# Substitutions in a nanobody against a Bacteroidota amidase

The target, an N-acetylmuramoyl-L-alanine amidase from Bacteroidota: MRGINYIAVHCSATQPNAKVSAIQNYWRQQLGWKSPGYHVIVEAGGNAVELLPIDQVSNGVAGYNSQTINICYIGGIDADGKPKDTRTCAQKLTLLRYLTAWRKKFPNAKIQGHRDFPKVSKACPSFDAKTEYKDV

The starting binder, a 118-residue nanobody: QVQLVESGGGLVQAGGSLRLSCAASGSISRILVMGWYRQAPGKERELVAAINLIDGYTYYADSVKGRFTISRDNAKNTVYLQMNSLKPEDTAVYYCAARDYDTGEKYWGQGTQVTVSS

Backbone model:
């Protein structure tokens, strides 16, 4: 198992009911990515879609990917393109379930949002994940 | 830096149609939503339609629902506004807009005049 120092929380920057396939098409077609951006995507209804095993590297946080597990909720933006915490209650429960399980497996890993990584100005995941999950 | 270039405005009779185009260039990787605003003389600029470039979600102001359609061509970094069943009340300068998701900065085109005569 690769060494895990971070568990990064993301949003897709879409409406909450966006399809996983639309998000995958965007990163493949527009960003040129050859691997998924995240290990797990959580749909608005709380269903978790596991795109990549956690022992493999995803494209979630440039410069940190080899040491990071990436989880994403679908949502995070309003119609005008402003960041918005659109997490449903079901998404919050699913995120907490995964983060709790991963904290037990990787007790030294830091749980934080994409925006909490060094030397970047990011709005993702449109809420303060570092503060919210500090006691997990 | 983002540049937005509109085209397609003009004079049209009531009931007619126009198609506006907006091409985006520059540092566009953080531009995830694009849209159209309009400003009639003496009024504030109002959001008319917007589209999310990732999932294709569209928003329309109530005054244009059923008449206007926003669409995208991500390969060309271009959005379109098809305006059908135009009314004199639609007369305005139409502006393409884009928002940088991370910084909140909003970019505007120079505007294109749409004039609907009776």
């Amino acid at each position: 198992m690769r060494g895990i120092n971070y568990i990064a929380v993301h949003c897709s920057a879409t409406q909450p009911n966006a399809k996983v396939s639309a998000i995958q098409n965007y990163w493949r077609q527009q960003l040129g990515w050859k691997s998924p951006g995240y290990h797990v995507i959580v749909e608005a209804g709380g269903n978790a879609v596991e795109l990549l095993p956690i022992d493999q590297v995803s494209n979630g946080v440039a410069g940190y990917n080899s040491q990071t597990i990436n989880i994403c909720y679908i949502g995070g933006i309003d119609a005008d393109g402003k960041p918005k915490d659109t997490r449903t209650c079901a998404q919050k429960l699913t995120l907490l379930r995964y983060l709790t399980a991963w904290r037990k497996k990787f007790p030294n890993a830091k749980i934080q949002g994409h925006r909490d990584f060094p030397k970047v100005s990011k709005a993702c995941p449109s809420f303060d994940a570092k503060t919210e999950y500090k006691d997990v | 830096q983002v540049q937005l270039v509109e085209s397609g405005g003009g004079l049209v009779q009531a009931g007619g149609s126009l198609r506006l185009s907006c091409a985006a260039s520059g540092s566009i990787s953080r531009i995830l939503v694009m849209g159209w605003y309009r400003q009639a003389p003496g009024k504030e600029r109002e959001l008319v339609a917007a589209i999310n470039l990732i999932d294709g979600y569209t928003y329309y102001a109530d005054s244009v629902k059923g008449r206007f359609t926003i669409s995208r061509d991500n390969a060309k970094n271009t959005v379109y506004l098809q305006m059908n069943s135009l009314k004199p009340e639609d007369t305005a300068v139409y502006y393409c807009a884009a928002r940088d998701y991370d910084t909140g900065e909003k970019y505007w085109g120079q505007g294109t005049q749409v004039t609907v005569s009776s």

The site consisted mostly of target loops, S12 to A18, G76 to P83 and S121 to S126, bordered by a helix carrying A22, Y26 and Q30. Numbering is sequential along each chain and follows no antibody scheme.

Every structure and binding outcome here came from computation, with no experiment behind it. Each round made a substitution in the incumbent, the best design up to that point.

## The CDR1 and CDR3 margins

Round 1 made R30S in CDR1, and the predicted interaction gained strength over the starting design. The arginine had only grazed target S121, and the serine made no lasting contact. Elsewhere, binder L32 settled against target I77, while binder I54 lost target I23. Removing a long, charged side chain with little to do may have let CDR1 sit better. R30S was carried forward.

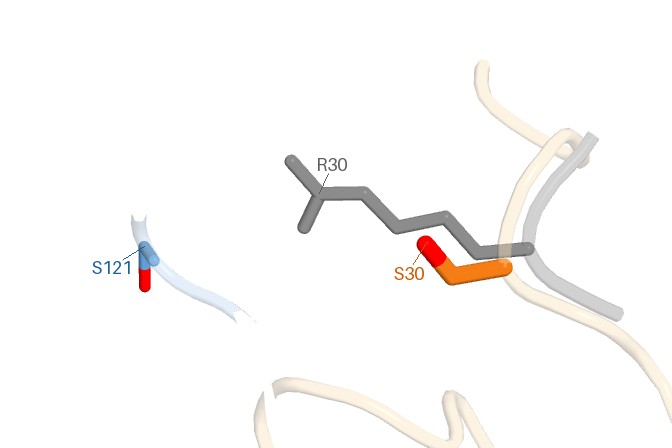
R30S near target S121, with the old side chain in gray, the new one in orange and the target in blue. In every panel, a dashed line is a polar contact in that particular model; the discussion ignores those that don't recur across predictions.

With G104D in CDR3, the round 2 binder was predicted to bind less tightly than the incumbent. The glycine had no steady contact, and the aspartate merely brushed target K82 and P83, forming no salt bridge with the lysine. Binder L32 also came away from target I77, so the variant seemingly traded useful hydrophobic packing for a marginal contact. G104 stayed.

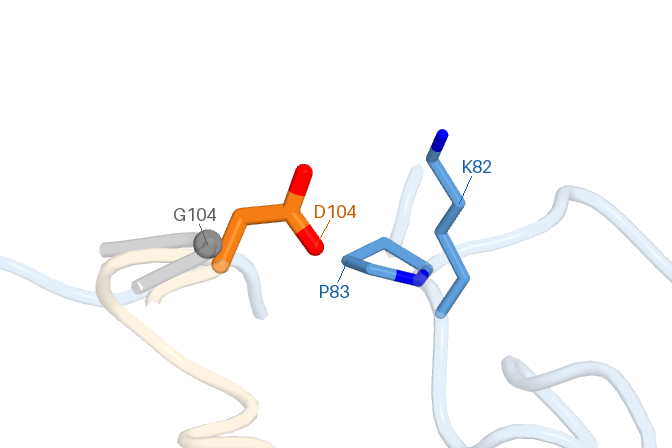
G104D beside target K82 and P83.

In round 3, modelling of S29R in CDR1 indicated impaired binding. The serine had no steady partner, and the arginine only skimmed target Y26 and L31. Binder I54 regained target I23, and binder Y101 hydrogen-bonded to the backbone of target C124. However, binder L32 lost target I77, and binder D102 lost its hydrogen bond to the backbone of target A123. Those losses apparently outweighed the gains, and the substitution was dropped.

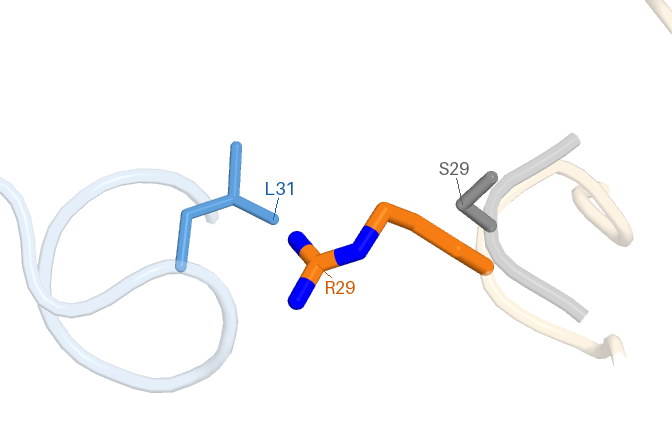
S29R with target L31.

## CDR3 and its neighbouring loops

Once R99Q was made in CDR3 in round 4, the binder was expected to grip the target more tightly than the incumbent did. The arginine had formed a salt bridge with target D80 and a hydrogen bond to its backbone, but it also lay against the positively charged target K82. Glutamine gave up both bonds and rested on target D80, G81 and K82.

Nearby, binder Y101 gained a hydrogen bond to the backbone of target G76 and exchanged packing on target C124 for K82. A shorter, neutral side chain plausibly relieved charge repulsion and let the tyrosine settle, which would make the salt bridge worth less than it looked. R30S/R99Q became the incumbent.

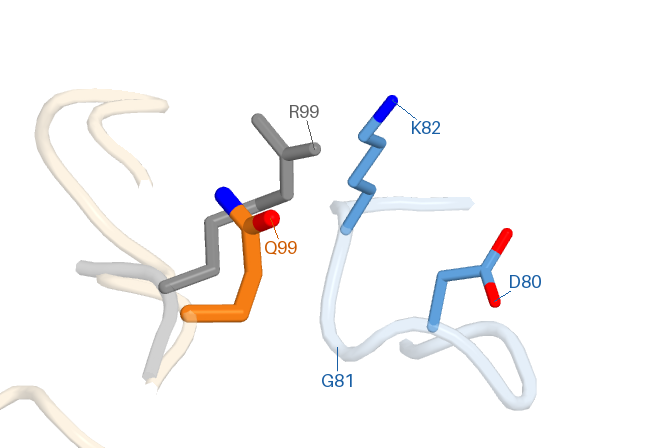
R99Q against target D80, G81 and K82.

In round 5, the predicted affinity of the CDR3 variant Y101D came out far behind the incumbent's. The tyrosine had spanned the site, touching target A13, I77, K82, P83 and A123 while hydrogen-bonding to target S126 and the G76 backbone. The aspartate variant could not be placed reliably on the target. A short, charged side chain probably could not replace the ring's surface or reach, and Y101 was retained.

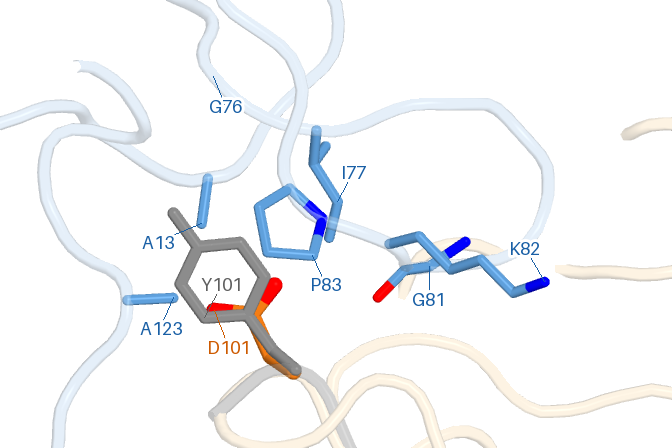
Y101D laid onto the earlier design's pose, among target A13, G76, I77, K82, P83 and A123.

Round 6 tried S29R in CDR1 again, now alongside R30S/R99Q, and the modelled interaction kept roughly the incumbent's strength. Neither serine nor arginine held a steady contact. The penalty from round 3 did not recur, so it may have depended on the surrounding sequence, but arginine helped in neither setting and was not adopted.

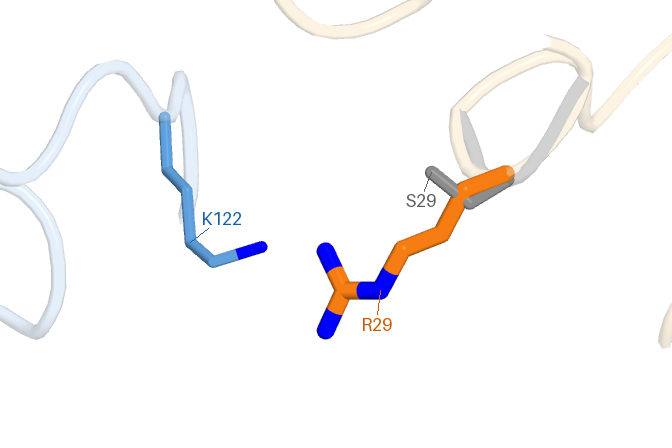
S29R with target K122.

With D102F in CDR3, round 7 gave a binder predicted to bind far less tightly. The aspartate had lain against target K122 and hydrogen-bonded to the backbone of target A123. No trustworthy pose emerged for the variant, leaving its contacts unknown. A small, acidic residue presumably suited this lysine-bearing loop better than a bulky nonpolar ring, and D102 stayed.

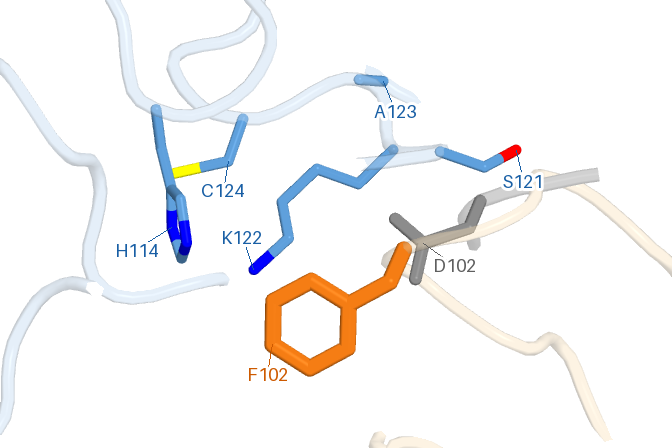
D102F beside target H114, S121, K122, A123 and C124.

The computed result for Y101I in round 8 was severely impaired binding. The tyrosine had linked the target's loops, whereas the isoleucine variant had no dependable placement. Isoleucine is hydrophobic but short, branched and without a hydroxyl, which suggested that nonpolar character alone was insufficient at this CDR3 position. The incumbent stood.

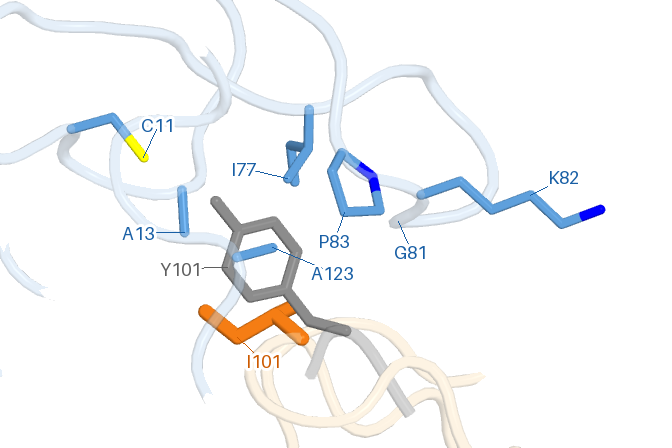
Y101I among target C11, A13, I77, G81, K82, P83 and A123.

## CDR2 and the loops around target A13 and I77

Once D55S was made in CDR2 in round 9, the binder was expected to hold the target far more loosely. The aspartate had nestled against target T14 and A18 and hydrogen-bonded to the backbone of target Q15. The serine variant yielded no convincing pose. Although still polar, serine may have lacked the reach or charge to preserve that arrangement, and it was discarded.

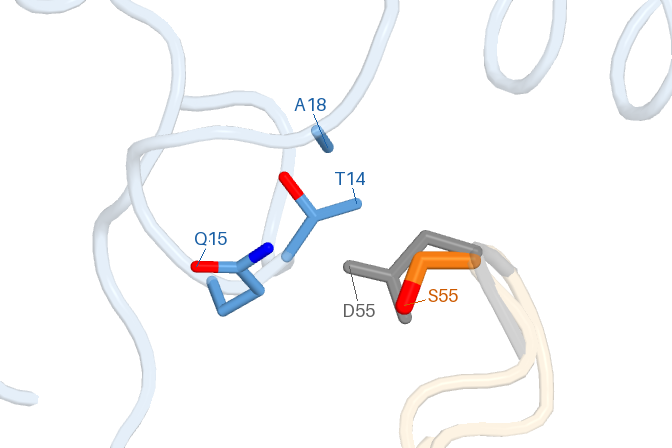
D55S laid onto the earlier design's pose, with target T14, Q15 and A18.

In round 10, Q99Y in CDR3 came out far behind the incumbent in predicted affinity. Glutamine had covered target D80, G81 and K82, while tyrosine shifted along to G81, K82 and P83. Binder Y101 picked up target C124 but lost target A13 and its hydrogen bond to target G76, and binder L32 left target I77. The ring probably crowded its neighbours, so neutrality alone did not seem to explain glutamine's advantage. Q99 was kept.

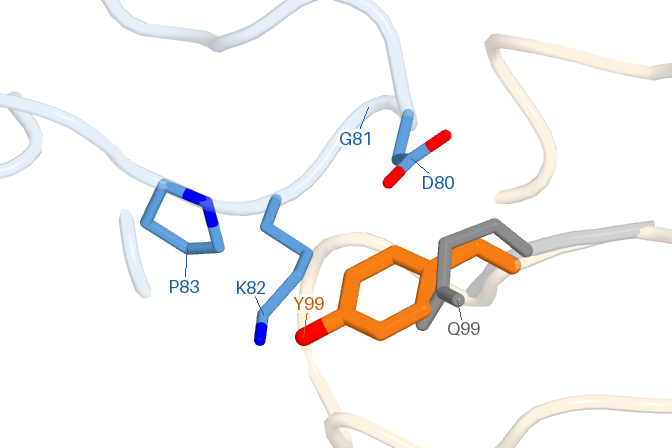
Q99Y against target D80, G81, K82 and P83.

Round 11 made D55Y in CDR2, and the modelled interaction lost a great deal of strength. Tyrosine kept target T14 and reached A22, I23 and Y26, giving up the aspartate's contact with A18 and backbone bond to Q15. Binder Y57 gained target A18 and a hydrogen bond to the backbone of target K19, and binder framework residue L47 met target A79.

Meanwhile, binder I54 lost target A13 and T14, and binder L32 lost target I77. The new contacts seemed to come at the expense of more valuable ones. Together with D55S, this pointed to a specific fit for aspartate, which remained in place.

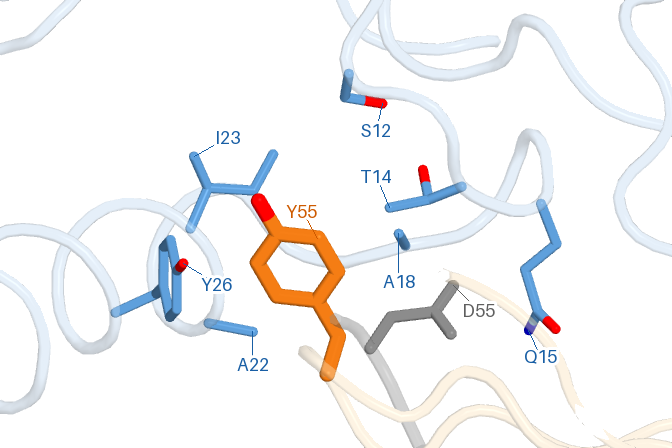
D55Y with target T14, Q15, A18, A22, I23 and Y26.

With N52F in CDR2, the round 12 binder was predicted to bind about as tightly as the incumbent. The asparagine's hydrogen bond to the backbone of target A13 gave way to ring packing across target T14, Q15, I77, D78 and A79. Binder V33 gained target I77 and A79, and binder L47 also reached A79.

In exchange, binder V33 and Q99 lost target D80, and binder D55 lost its bond to target Q15. Added packing appeared to offset the lost interactions without surpassing them, so N52 stayed.

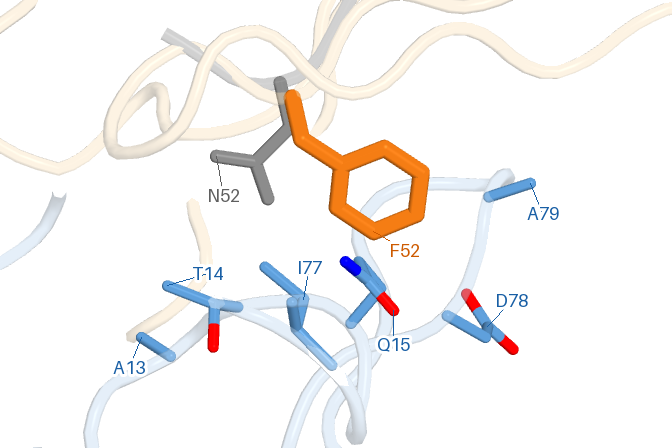
N52F among target A13, T14, Q15, I77, D78 and A79.

Modelling of L32Q in CDR1, in round 13, indicated greatly impaired binding. Leucine had leaned on target I77, while glutamine lay against target A13. Binder Y101 lost its bond to target G76 and its packing on target K82, instead touching target C124 and bonding to its backbone. A polar amide was probably a poor substitute in a hydrophobic contact that may also have steadied CDR3. L32 was retained.

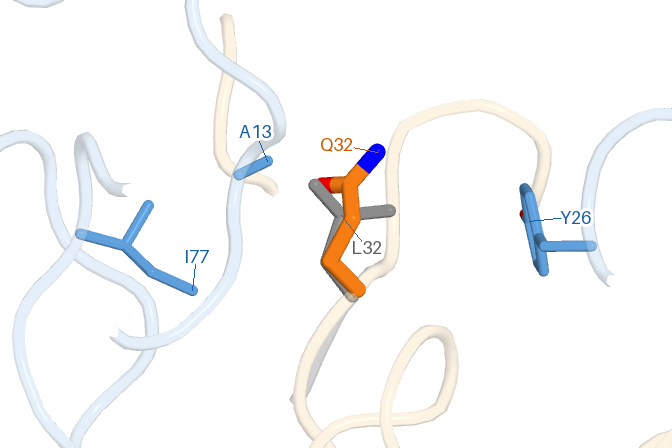
L32Q with target A13, Y26 and I77.

Once I54P was made in CDR2 in round 14, the expected grip was far looser than the incumbent's. Isoleucine had fitted against target A13, T14 and Y26, and the proline variant could not be positioned with confidence. Proline restricts the backbone and removes its amide hydrogen, so altered loop shape, lost packing or both could have been responsible. The substitution was dropped.

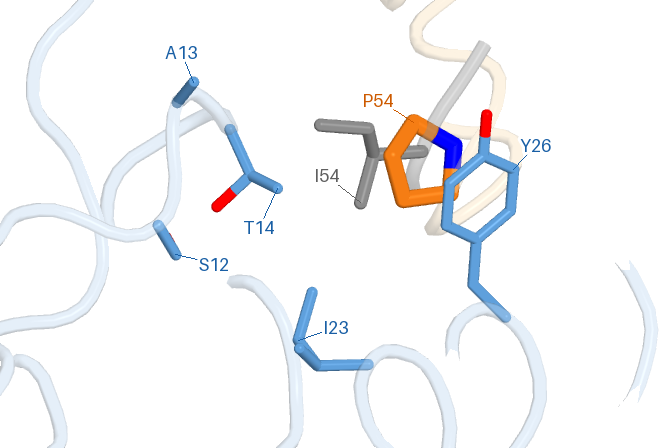
I54P beside target S12, A13, T14, I23 and Y26.

In round 15, the computed affinity of Y101S in CDR3 came out far behind the incumbent's. The tyrosine's broad packing and hydrogen bonds gave way to an uncertain pose. Serine kept a hydroxyl but had no ring to carry it outward. Taken with aspartate and isoleucine, it suggested that this position relied on tyrosine's combination of surface, reach and hydrogen bonding.

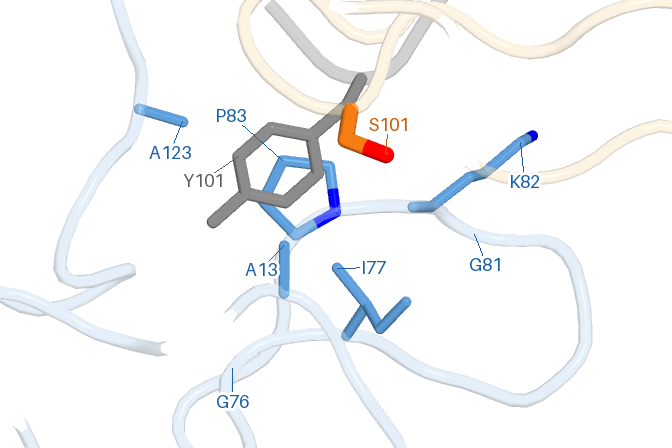
Y101S among target A13, G76, I77, G81, K82, P83 and A123.

## The whole interface

The best design overall was R30S/R99Q, predicted to bind far better than the start and modelled with a confident interface.

Its sequence: QVQLVESGGGLVQAGGSLRLSCAASGSISSILVMGWYRQAPGKERELVAAINLIDGYTYYADSVKGRFTISRDNAKNTVYLQMNSLKPEDTAVYYCAAQDYDTGEKYWGQGTQVTVSS

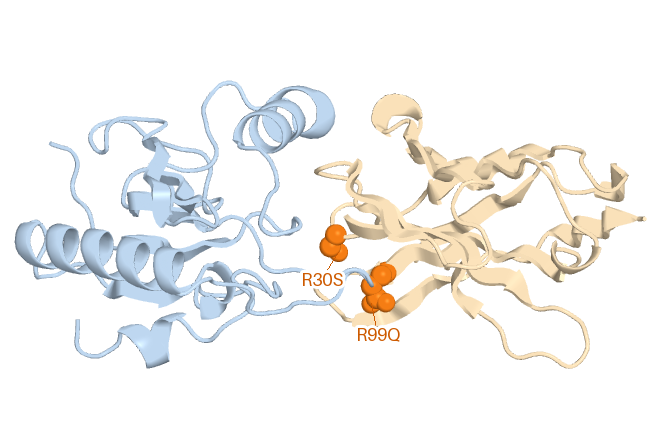
The whole final complex, with the target in pale blue, the binder in pale orange and the R30S/R99Q side chains as orange spheres.

In the binder's CDR3, the predictions favored tyrosine at 101 to bridge the target's loops, aspartate at 102 beside target K122 and A123, and a neutral, moderately sized glutamine at 99 against target D80 to K82. In CDR2, they favored isoleucine at 54 for packing and aspartate at 55 for its bond to the target backbone, while 52 accepted either asparagine or phenylalanine. In CDR1, they favored hydrophobic leucine at 32 against target I77 and a small serine at 30.

They argued against arginine at binder positions 30 and 99, aromatic rings at 55, 99 and 102, smaller side chains at 55 and 101, proline at 54, glutamine at 32 and aspartate at 104. Arginine at 29 offered nothing. Overall, the predictions favored preserving the packing around target A13 and I77 and the hydrogen bonds to the target's loop backbones over reaching for extra contacts with larger side chains.